Researcher: The target is a DUF4939 domain-containing protein from the cichlid fish Astatotilapia calliptera, and the stretch we use may be only one domain of it.
Target sequence: LEGDSSHPAPQETLAAATAGPSSAATPSSDGPLPSPEPFTGETEKCSGFLAQCSLIFCEQRRFHNNDGAKIAFFVQMLRDRALKWAQVVLNSDPEISFERFVASFKTVFNREECHM
The binder is a 69-residue minibinder.
Starting design: DDDVDELMEIMQEEFESMLKKARKILKSSGGNNPDTLWKAIFLLKQAVEFMIEMIKIMEKAMKKKKKKK

Predicted complex (target, then binder):
């Protein structure tokens, strides 16, 4: 059985993206959740970026038990100083787990205010 | 030039910014306000943790370059 019937709205929804053989133009990003805003390294936006990525990783099967896919998606959403950081980390530790990659990312970019 | 060098510059600028914020908090206190002292301590702790992580990243990157050579 196809997973095409998982959505009750068969009209122009993304569920139709799995029906056609040639509709693979955006199969990897066509989840029900919007992609996060690209992250440039602004501390105040880090928590929101992480939350949106986490939701996408929970909702899309291609990320389940697949650290490589998670890291690839994460890096594709990085810009400027955040992308530079990721390039250095991955070049120096290409087998890093997603858990450690995100822990390092948080230490560098997600600094909370004192009142927390 | 090298991606590691560029990252080091970014790290230094961010670290200096955190230090400036901590000094500003202490100057604006004017007195012995425990809340202001704790704010400065917390910010300095974050600055140190940031620097430790960046140093670890750079050490690993330097070991990778050494092996490559």
What does the site look like?

Modeller: It mixes greasy and charged surface. Target helices supply W85, V88, V89, V108 and F109, along with the positive R81 and K84 and the polar S92, S104 and T107. Loops add D93 and the run from N110 to C114, where positive R111 sits beside negative E112 and E113. The binder lays two helices across this. Helix 1 uses D3, E6, L7, I10, E14 and M18; helix 2 uses F42, Q46, F50, E53, M54, I57, K60 and K64. Every structure and binding outcome we discuss comes from a prediction model, not from an experiment.

Researcher: Trial 1 is a single mutation in helix 2, F50→K. What does F50 do beforehand?

Modeller: It rests against the target's V108. The mutation is predicted to impair binding severely, so the starting design stays the current lead. The model gives no trustworthy placement for K50. A likely reason is that a charged side chain suits greasy V108 poorly.

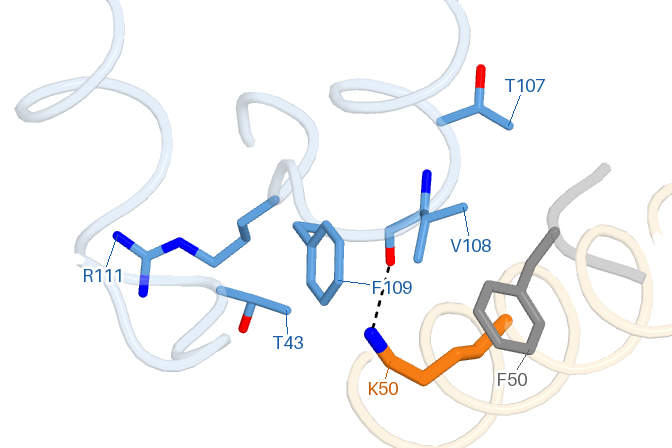
F50→K in close-up: old side chain gray, new one orange, target residues T43, T107, V108, F109 and R111 blue. Throughout, dashed lines are the polar contacts of just the one model drawn; the discussion ignores those that don't recur across predictions.

Researcher: Trial 2 pairs V48→R with K64→A, both in helix 2. Does either residue touch the target?

Modeller: V48 has no steady contact. K64 lies against S92 and hydrogen-bonds to the backbone of N91. The pair is predicted to bind worse, and the current lead is unchanged. Neither new residue is placed reliably. Losing K64's polar contacts may contribute, but the two mutations aren't separated.

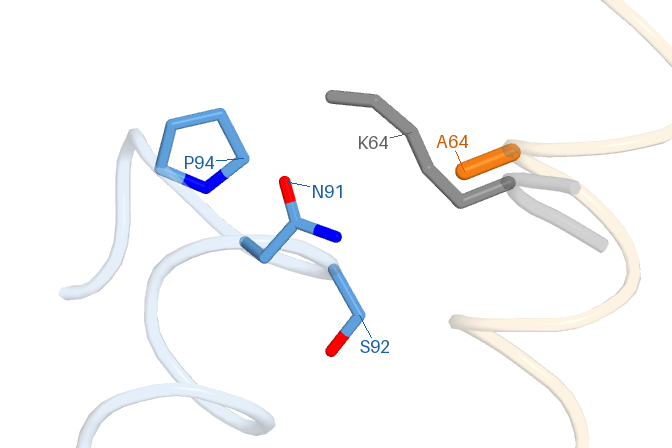
K64→A in close-up, with target residues N91, S92 and P94.

Researcher: Trial 3 is K39→M + E53→N, again in helix 2.

Modeller: K39 only grazes the target's H115, while E53 hydrogen-bonds to S104 and also contacts T107. Together the mutations come out far behind in the prediction, and the current lead holds. With no reliable pose, the new contacts are unknown. Removing E53's negative charge is one possible cause, though K39→M can't be excluded.

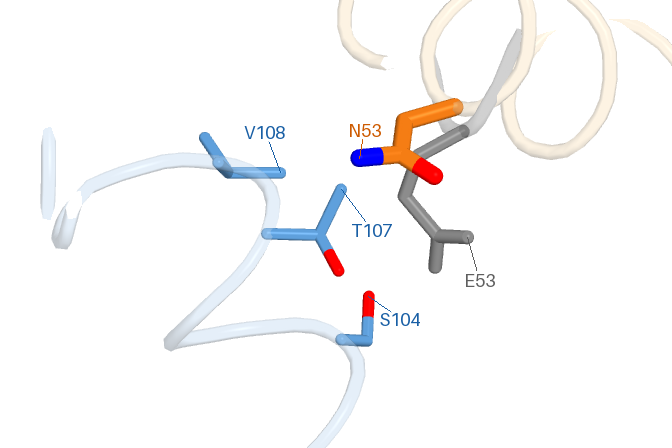
E53→N laid onto the earlier design's pose, with target residues S104, T107 and V108.

Researcher: Trial 4 is F42→S + F50→K. So both helix 2 phenylalanines go?

Modeller: Yes. F42 covers E113 and C114 on the target, and F50 covers V108. The double mutant underperforms in silico by a wide margin, so it isn't carried forward. Neither replacement is confidently placed. F50→K alone already has a large predicted cost, so this trial can't show what F42→S adds.

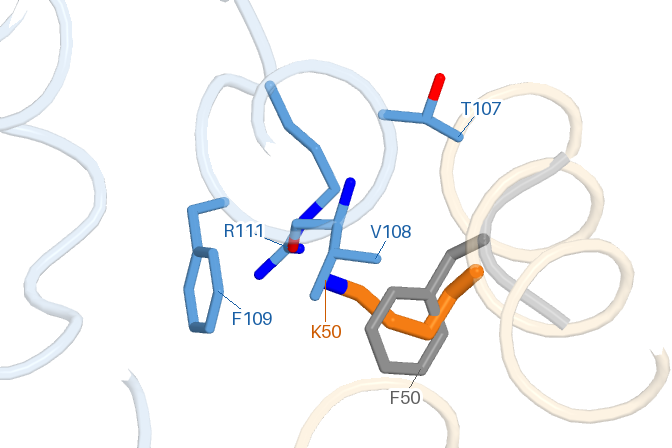
F50→K laid onto the earlier design's pose, with target residues T107, V108, F109 and R111.

Researcher: Trial 5 makes two shortenings, E14→D in helix 1 and Q46→N in helix 2. Both old residues meet R111, don't they?

Modeller: They do. E14 forms a salt bridge with R111, and Q46 contacts R111 while its side chain hydrogen-bonds to the backbone of E112. The pair is predicted to be neutral, and the current lead stays. D14 now bridges both R81 and R111, whereas N46 hardly reaches R111 or E112. Elsewhere, M11 gains F109 and F50 gains R111. Perhaps the gains and losses offset each other.

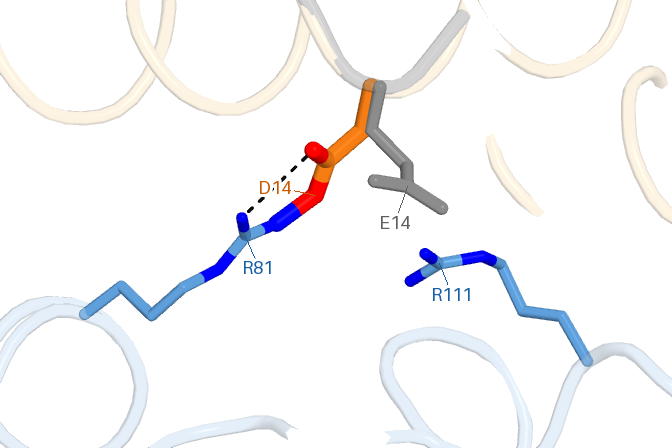
E14→D in close-up, with target residues R81 and R111.

Researcher: Trial 6 is E14→F + M18→D, in helix 1. That removes one negative charge and adds another further along.

Modeller: In the current lead, E14 forms the salt bridge with R111, and M18 lies against the same arginine. The double mutant is predicted to improve binding and becomes the current lead. F14 now covers F109, D18 takes over the salt bridge with R111, and F50 also reaches R111. The likely benefit is an aromatic contact gained without giving up the charge pairing, but the mutations are tested only together.

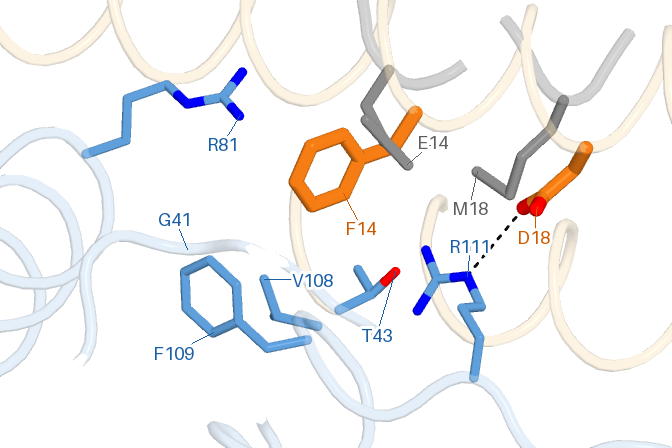
E14→F and M18→D in close-up, with target residues G41, T43, R81, V108, F109 and R111.

Researcher: Trial 7 trims a helix 1 side chain, I10→A. What does I10 touch?

Modeller: It lies against R81 of the target. This mutation is predicted to be strongly deleterious, so I10 stays. The model finds no dependable pose for the variant. Alanine is much smaller, so lost contact area is a reasonable inference.

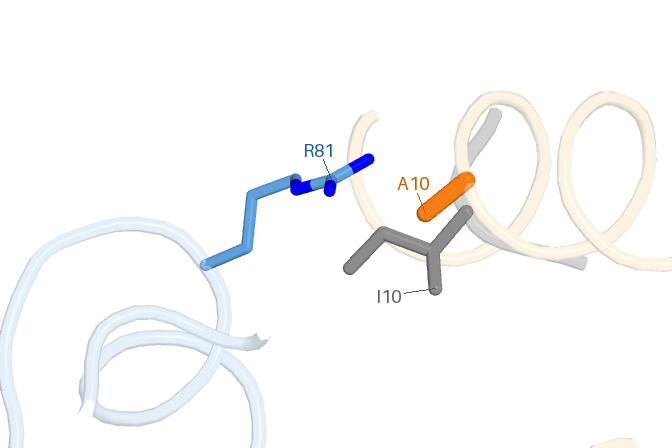
I10→A laid onto the earlier design's pose, with target residue R81.

Researcher: Trial 8 returns to E53 in helix 2, this time alone: E53→K.

Modeller: E53 still has its hydrogen bond to S104 and its contact with T107. The lysine variant is predicted to bind far worse, and the current lead is kept. K53 has no reliable placement. As in trial 3, the negative charge is gone, and its loss may be what hurts.

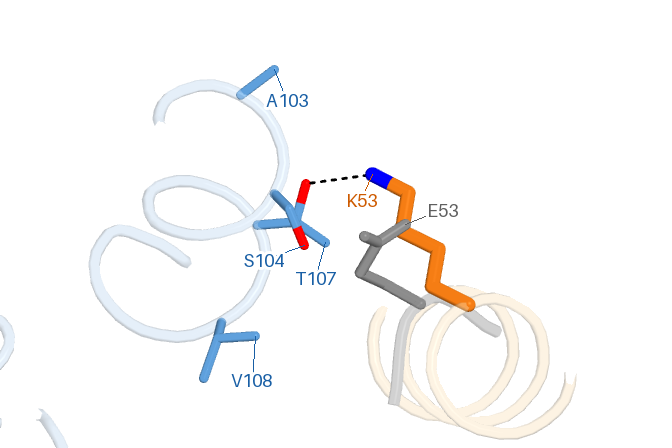
E53→K in close-up, with target residues A103, S104, T107 and V108.

Researcher: Trial 9 joins D1→S, at the loose N-terminus, to W38→Y, at the start of helix 2.

Modeller: D1 has no steady contact, and W38 lies against the target's M116. The pair outperforms the current lead in silico and replaces it. S1 still touches nothing steadily, and Y38 keeps M116. E6 even loses its contact and salt bridge with K84. The contacts don't explain the gain, and neither mutation can claim it alone.

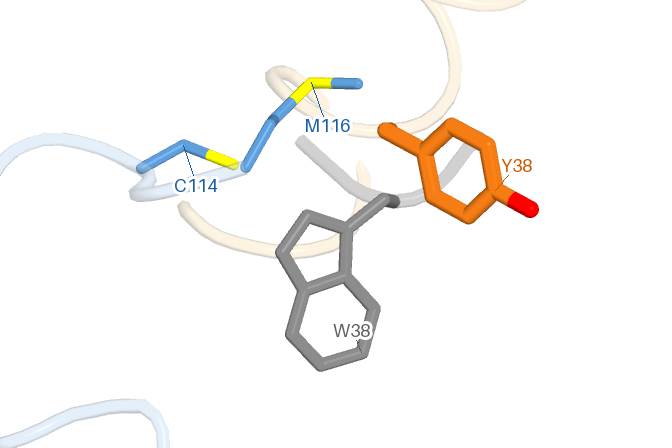
W38→Y in close-up, with target residues C114 and M116.

Researcher: Trial 10 is D18→Y + F50→M, one mutation in each helix.

Modeller: D18 holds the salt bridge with R111, and F50 contacts V108. The pair is predicted to impair binding severely, so both old residues remain. Y18 still touches R111 but can't form the salt bridge, and M50 still touches V108. D3 and E6 gain salt bridges with K84, while Q46 loses R111 and E112. Losing the negative charge beside R111 is a plausible cause, with F50→M an unresolved second one.

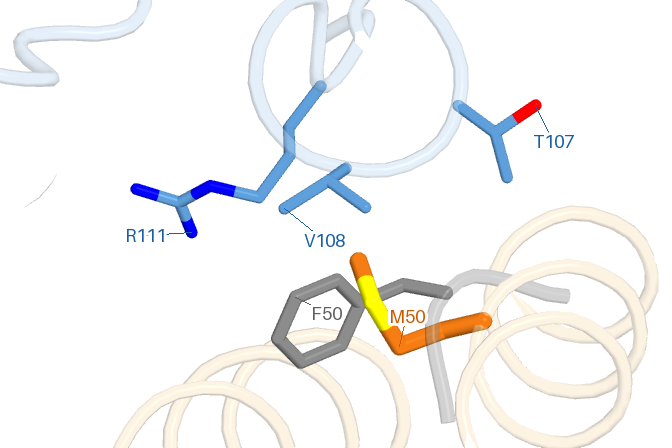
F50→M in close-up, with target residues T107, V108 and R111.

Researcher: Trial 11 combines E53→K with K60→Q, further along helix 2. What is K60's role?

Modeller: K60 contacts S92 and forms a salt bridge with the target's D93, while E53 serves S104 and T107. The combination comes out far behind in the prediction, and the current lead stands. Neither new side chain is placed with confidence. E53→K alone has a similarly large predicted penalty, so the effect of K60→Q is unknown.

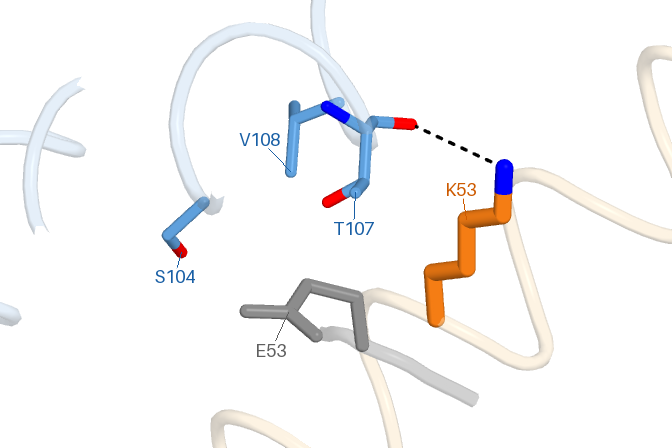
E53→K in close-up, with target residues S104, T107 and V108.

Researcher: Trial 12 isolates position 18 in helix 1, with D18→L.

Modeller: The residue at stake is the one bridging to R111. Leucine there is predicted to be strongly deleterious, so D18 is retained. No confident pose emerges for the variant. The simplest inference is that an uncharged side chain leaves R111 without its ionic partner, which also fits the tyrosine in trial 10.

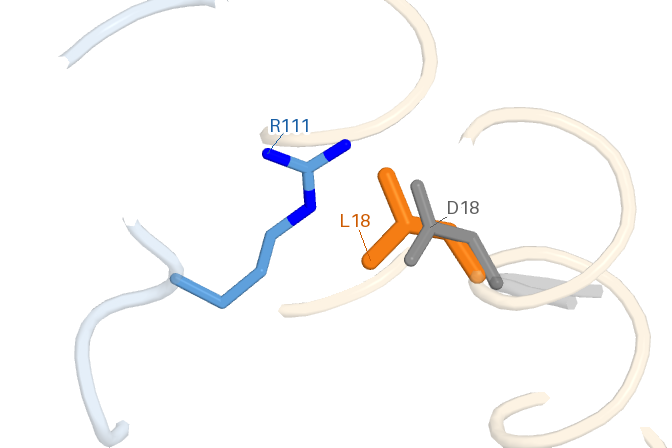
D18→L laid onto the earlier design's pose, with target residue R111.

Researcher: Trial 13 is D2→K, at the start of helix 1. That reverses a charge.

Modeller: D2 makes no steady contact with the target. The mutation is predicted to be beneficial, and the lysine version becomes the current lead. K2 makes no steady contact either, and Y38 loses its hold on M116. Nothing in the modelled interface accounts for the improvement.

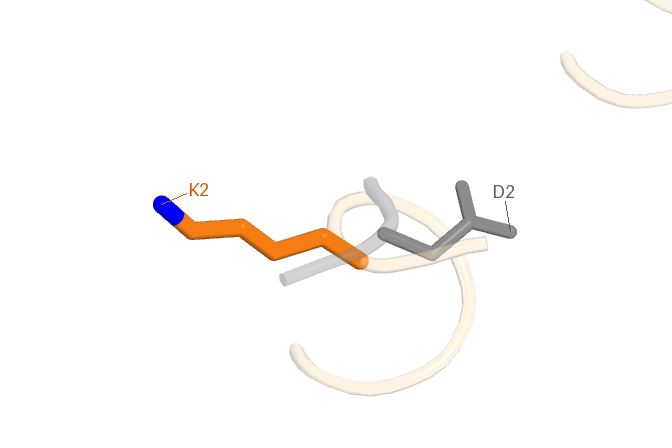
D2→K in close-up; no target residue is close enough to be drawn.

Researcher: Trial 14 is L7→A + F50→K, touching both helices.

Modeller: L7 lies against W85 and V88, and F50 now spans V108 and R111. The pair is predicted to bind far worse, leaving the current lead in place. A7 scarcely meets V88, though I10 picks up K84 and W85. K50 keeps V108, but K21 comes near R111 and Q46 loses it. Less greasy contact and more positive charge near R111 may both matter.

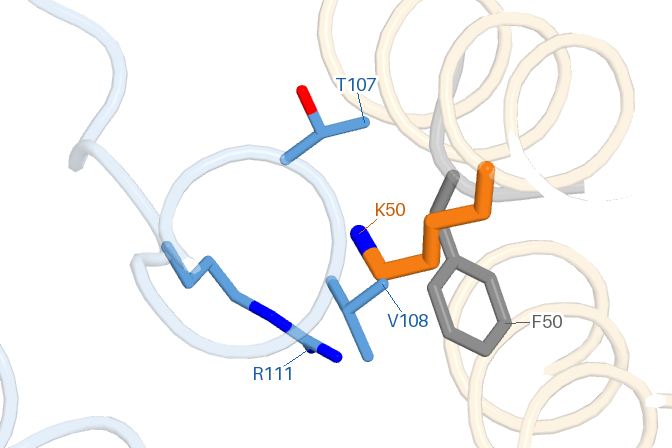
F50→K in close-up, with target residues T107, V108 and R111.

Researcher: Trial 15 takes L7→A by itself. Does helix 1 need that leucine?

Modeller: L7 is the residue covering W85 and V88. Alone, the alanine mutation underperforms in silico by a wide margin, so L7 stays. The variant has no reliable pose. Alanine probably offers too little greasy surface for those two target residues.

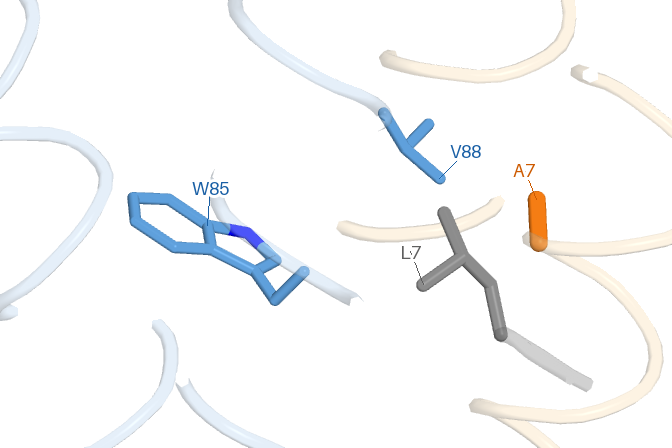
L7→A in close-up, with target residues W85 and V88.

Researcher: Trial 16 is K20→R in helix 1 + Y38→M in helix 2.

Modeller: K20 makes no steady contact, and Y38 now only brushes C114. The pair is predicted to bind worse, and the current lead is unchanged. Neither R20 nor M38 has a steady contact. So little changes at the interface that the cause stays open.

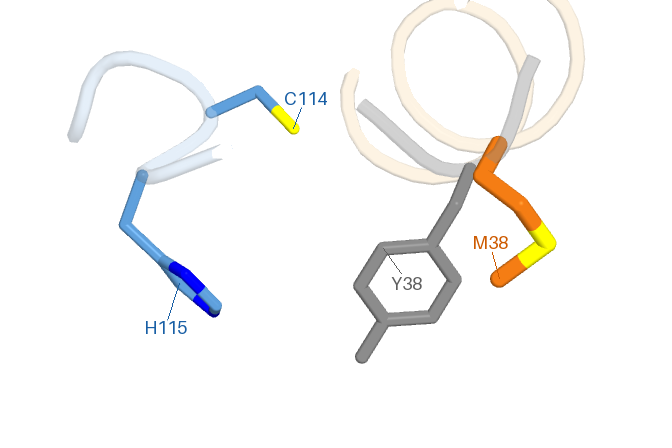
Y38→M in close-up, with target residues C114 and H115.

Researcher: Trial 17 flips a charge in helix 1, K21→E.

Modeller: K21 has only a faint contact with the target's T43. The mutation is predicted to impair binding, so K21 is kept. E21 touches nothing steadily, and F50 loses R111. That lost contact may contribute, but the link to position 21 is unclear.

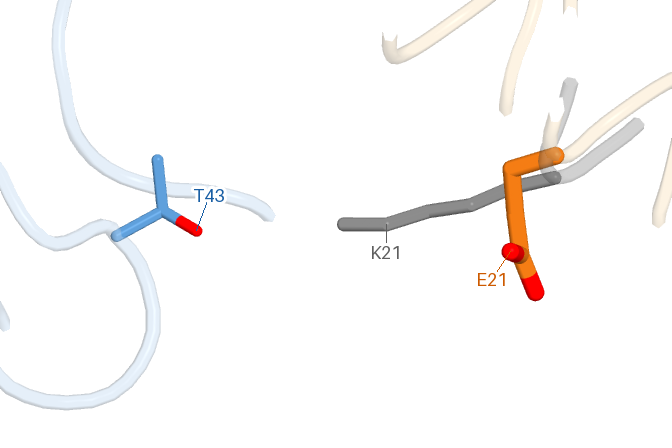
K21→E in close-up, with target residue T43.

Researcher: Trial 18 is V4→L, near the start of helix 1. It adds just a little bulk.

Modeller: V4 has no steady contact with the target. The leucine comes out behind in the prediction, and V4 stays. L4 has no steady contact either, so the interface offers no explanation.

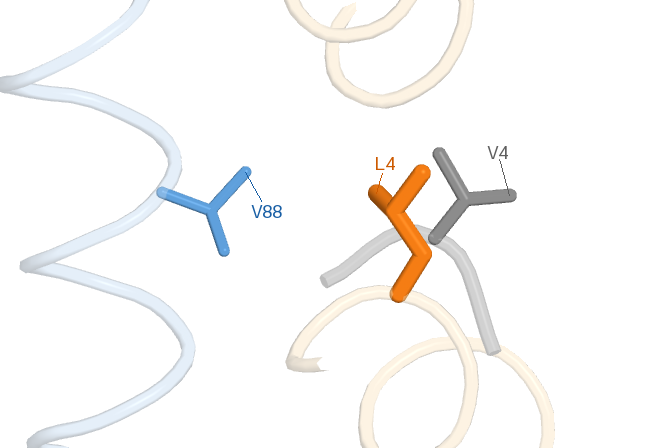
V4→L in close-up, with target residue V88.

Researcher: That completes the trials. Which design leads overall?

Modeller: The one from trial 13, carrying E14→F, M18→D, D1→S, W38→Y and D2→K. It is predicted to bind far better than the starting design.
Final design: SKDVDELMEIMQEFFESDLKKARKILKSSGGNNPDTLYKAIFLLKQAVEFMIEMIKIMEKAMKKKKKKK

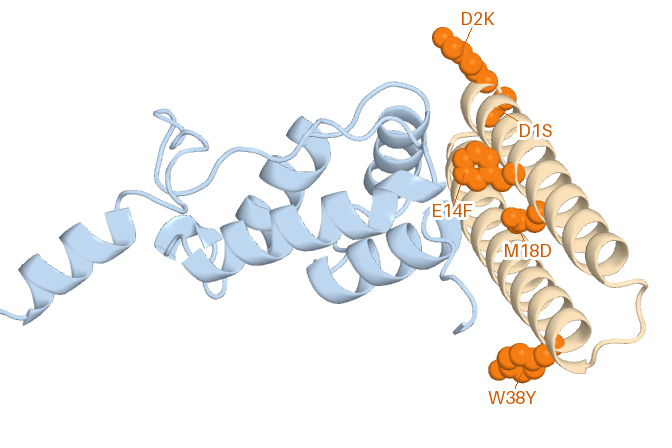
The whole final complex, target pale blue and binder pale orange, with side chains that differ from the start as orange spheres.

Researcher: What does this target want from a binder?

Modeller: The predictions favor greasy side chains where helix 1 meets W85, V88 and R81: leucine at 7 and isoleucine at 10, since cutting either to alanine carries a large predicted cost. At 18 they favor aspartate, facing R111. Phenylalanine at 14 looks useful against F109, but it was tested only alongside D18.

In helix 2, F50 is central, over V108 and R111. Lysine there fares badly each time, while methionine remains unsettled because it came with D18→Y. E53, beside S104 and T107, should keep its negative charge: lysine alone is strongly disfavored, and asparagine also fails, though in a pair. F42, K60 and K64 make sensible contacts, but no trial isolates them. Q46 may tolerate change, as its shortening with E14→D is predicted to be neutral.

So avoid trimming the greasy contacts, placing positive charge at 50 or 53, or leaving R111 without a negative partner. Positions without steady contacts still matter: D2→K helps in the prediction and V4→L hurts, for reasons the modelled contacts don't reveal.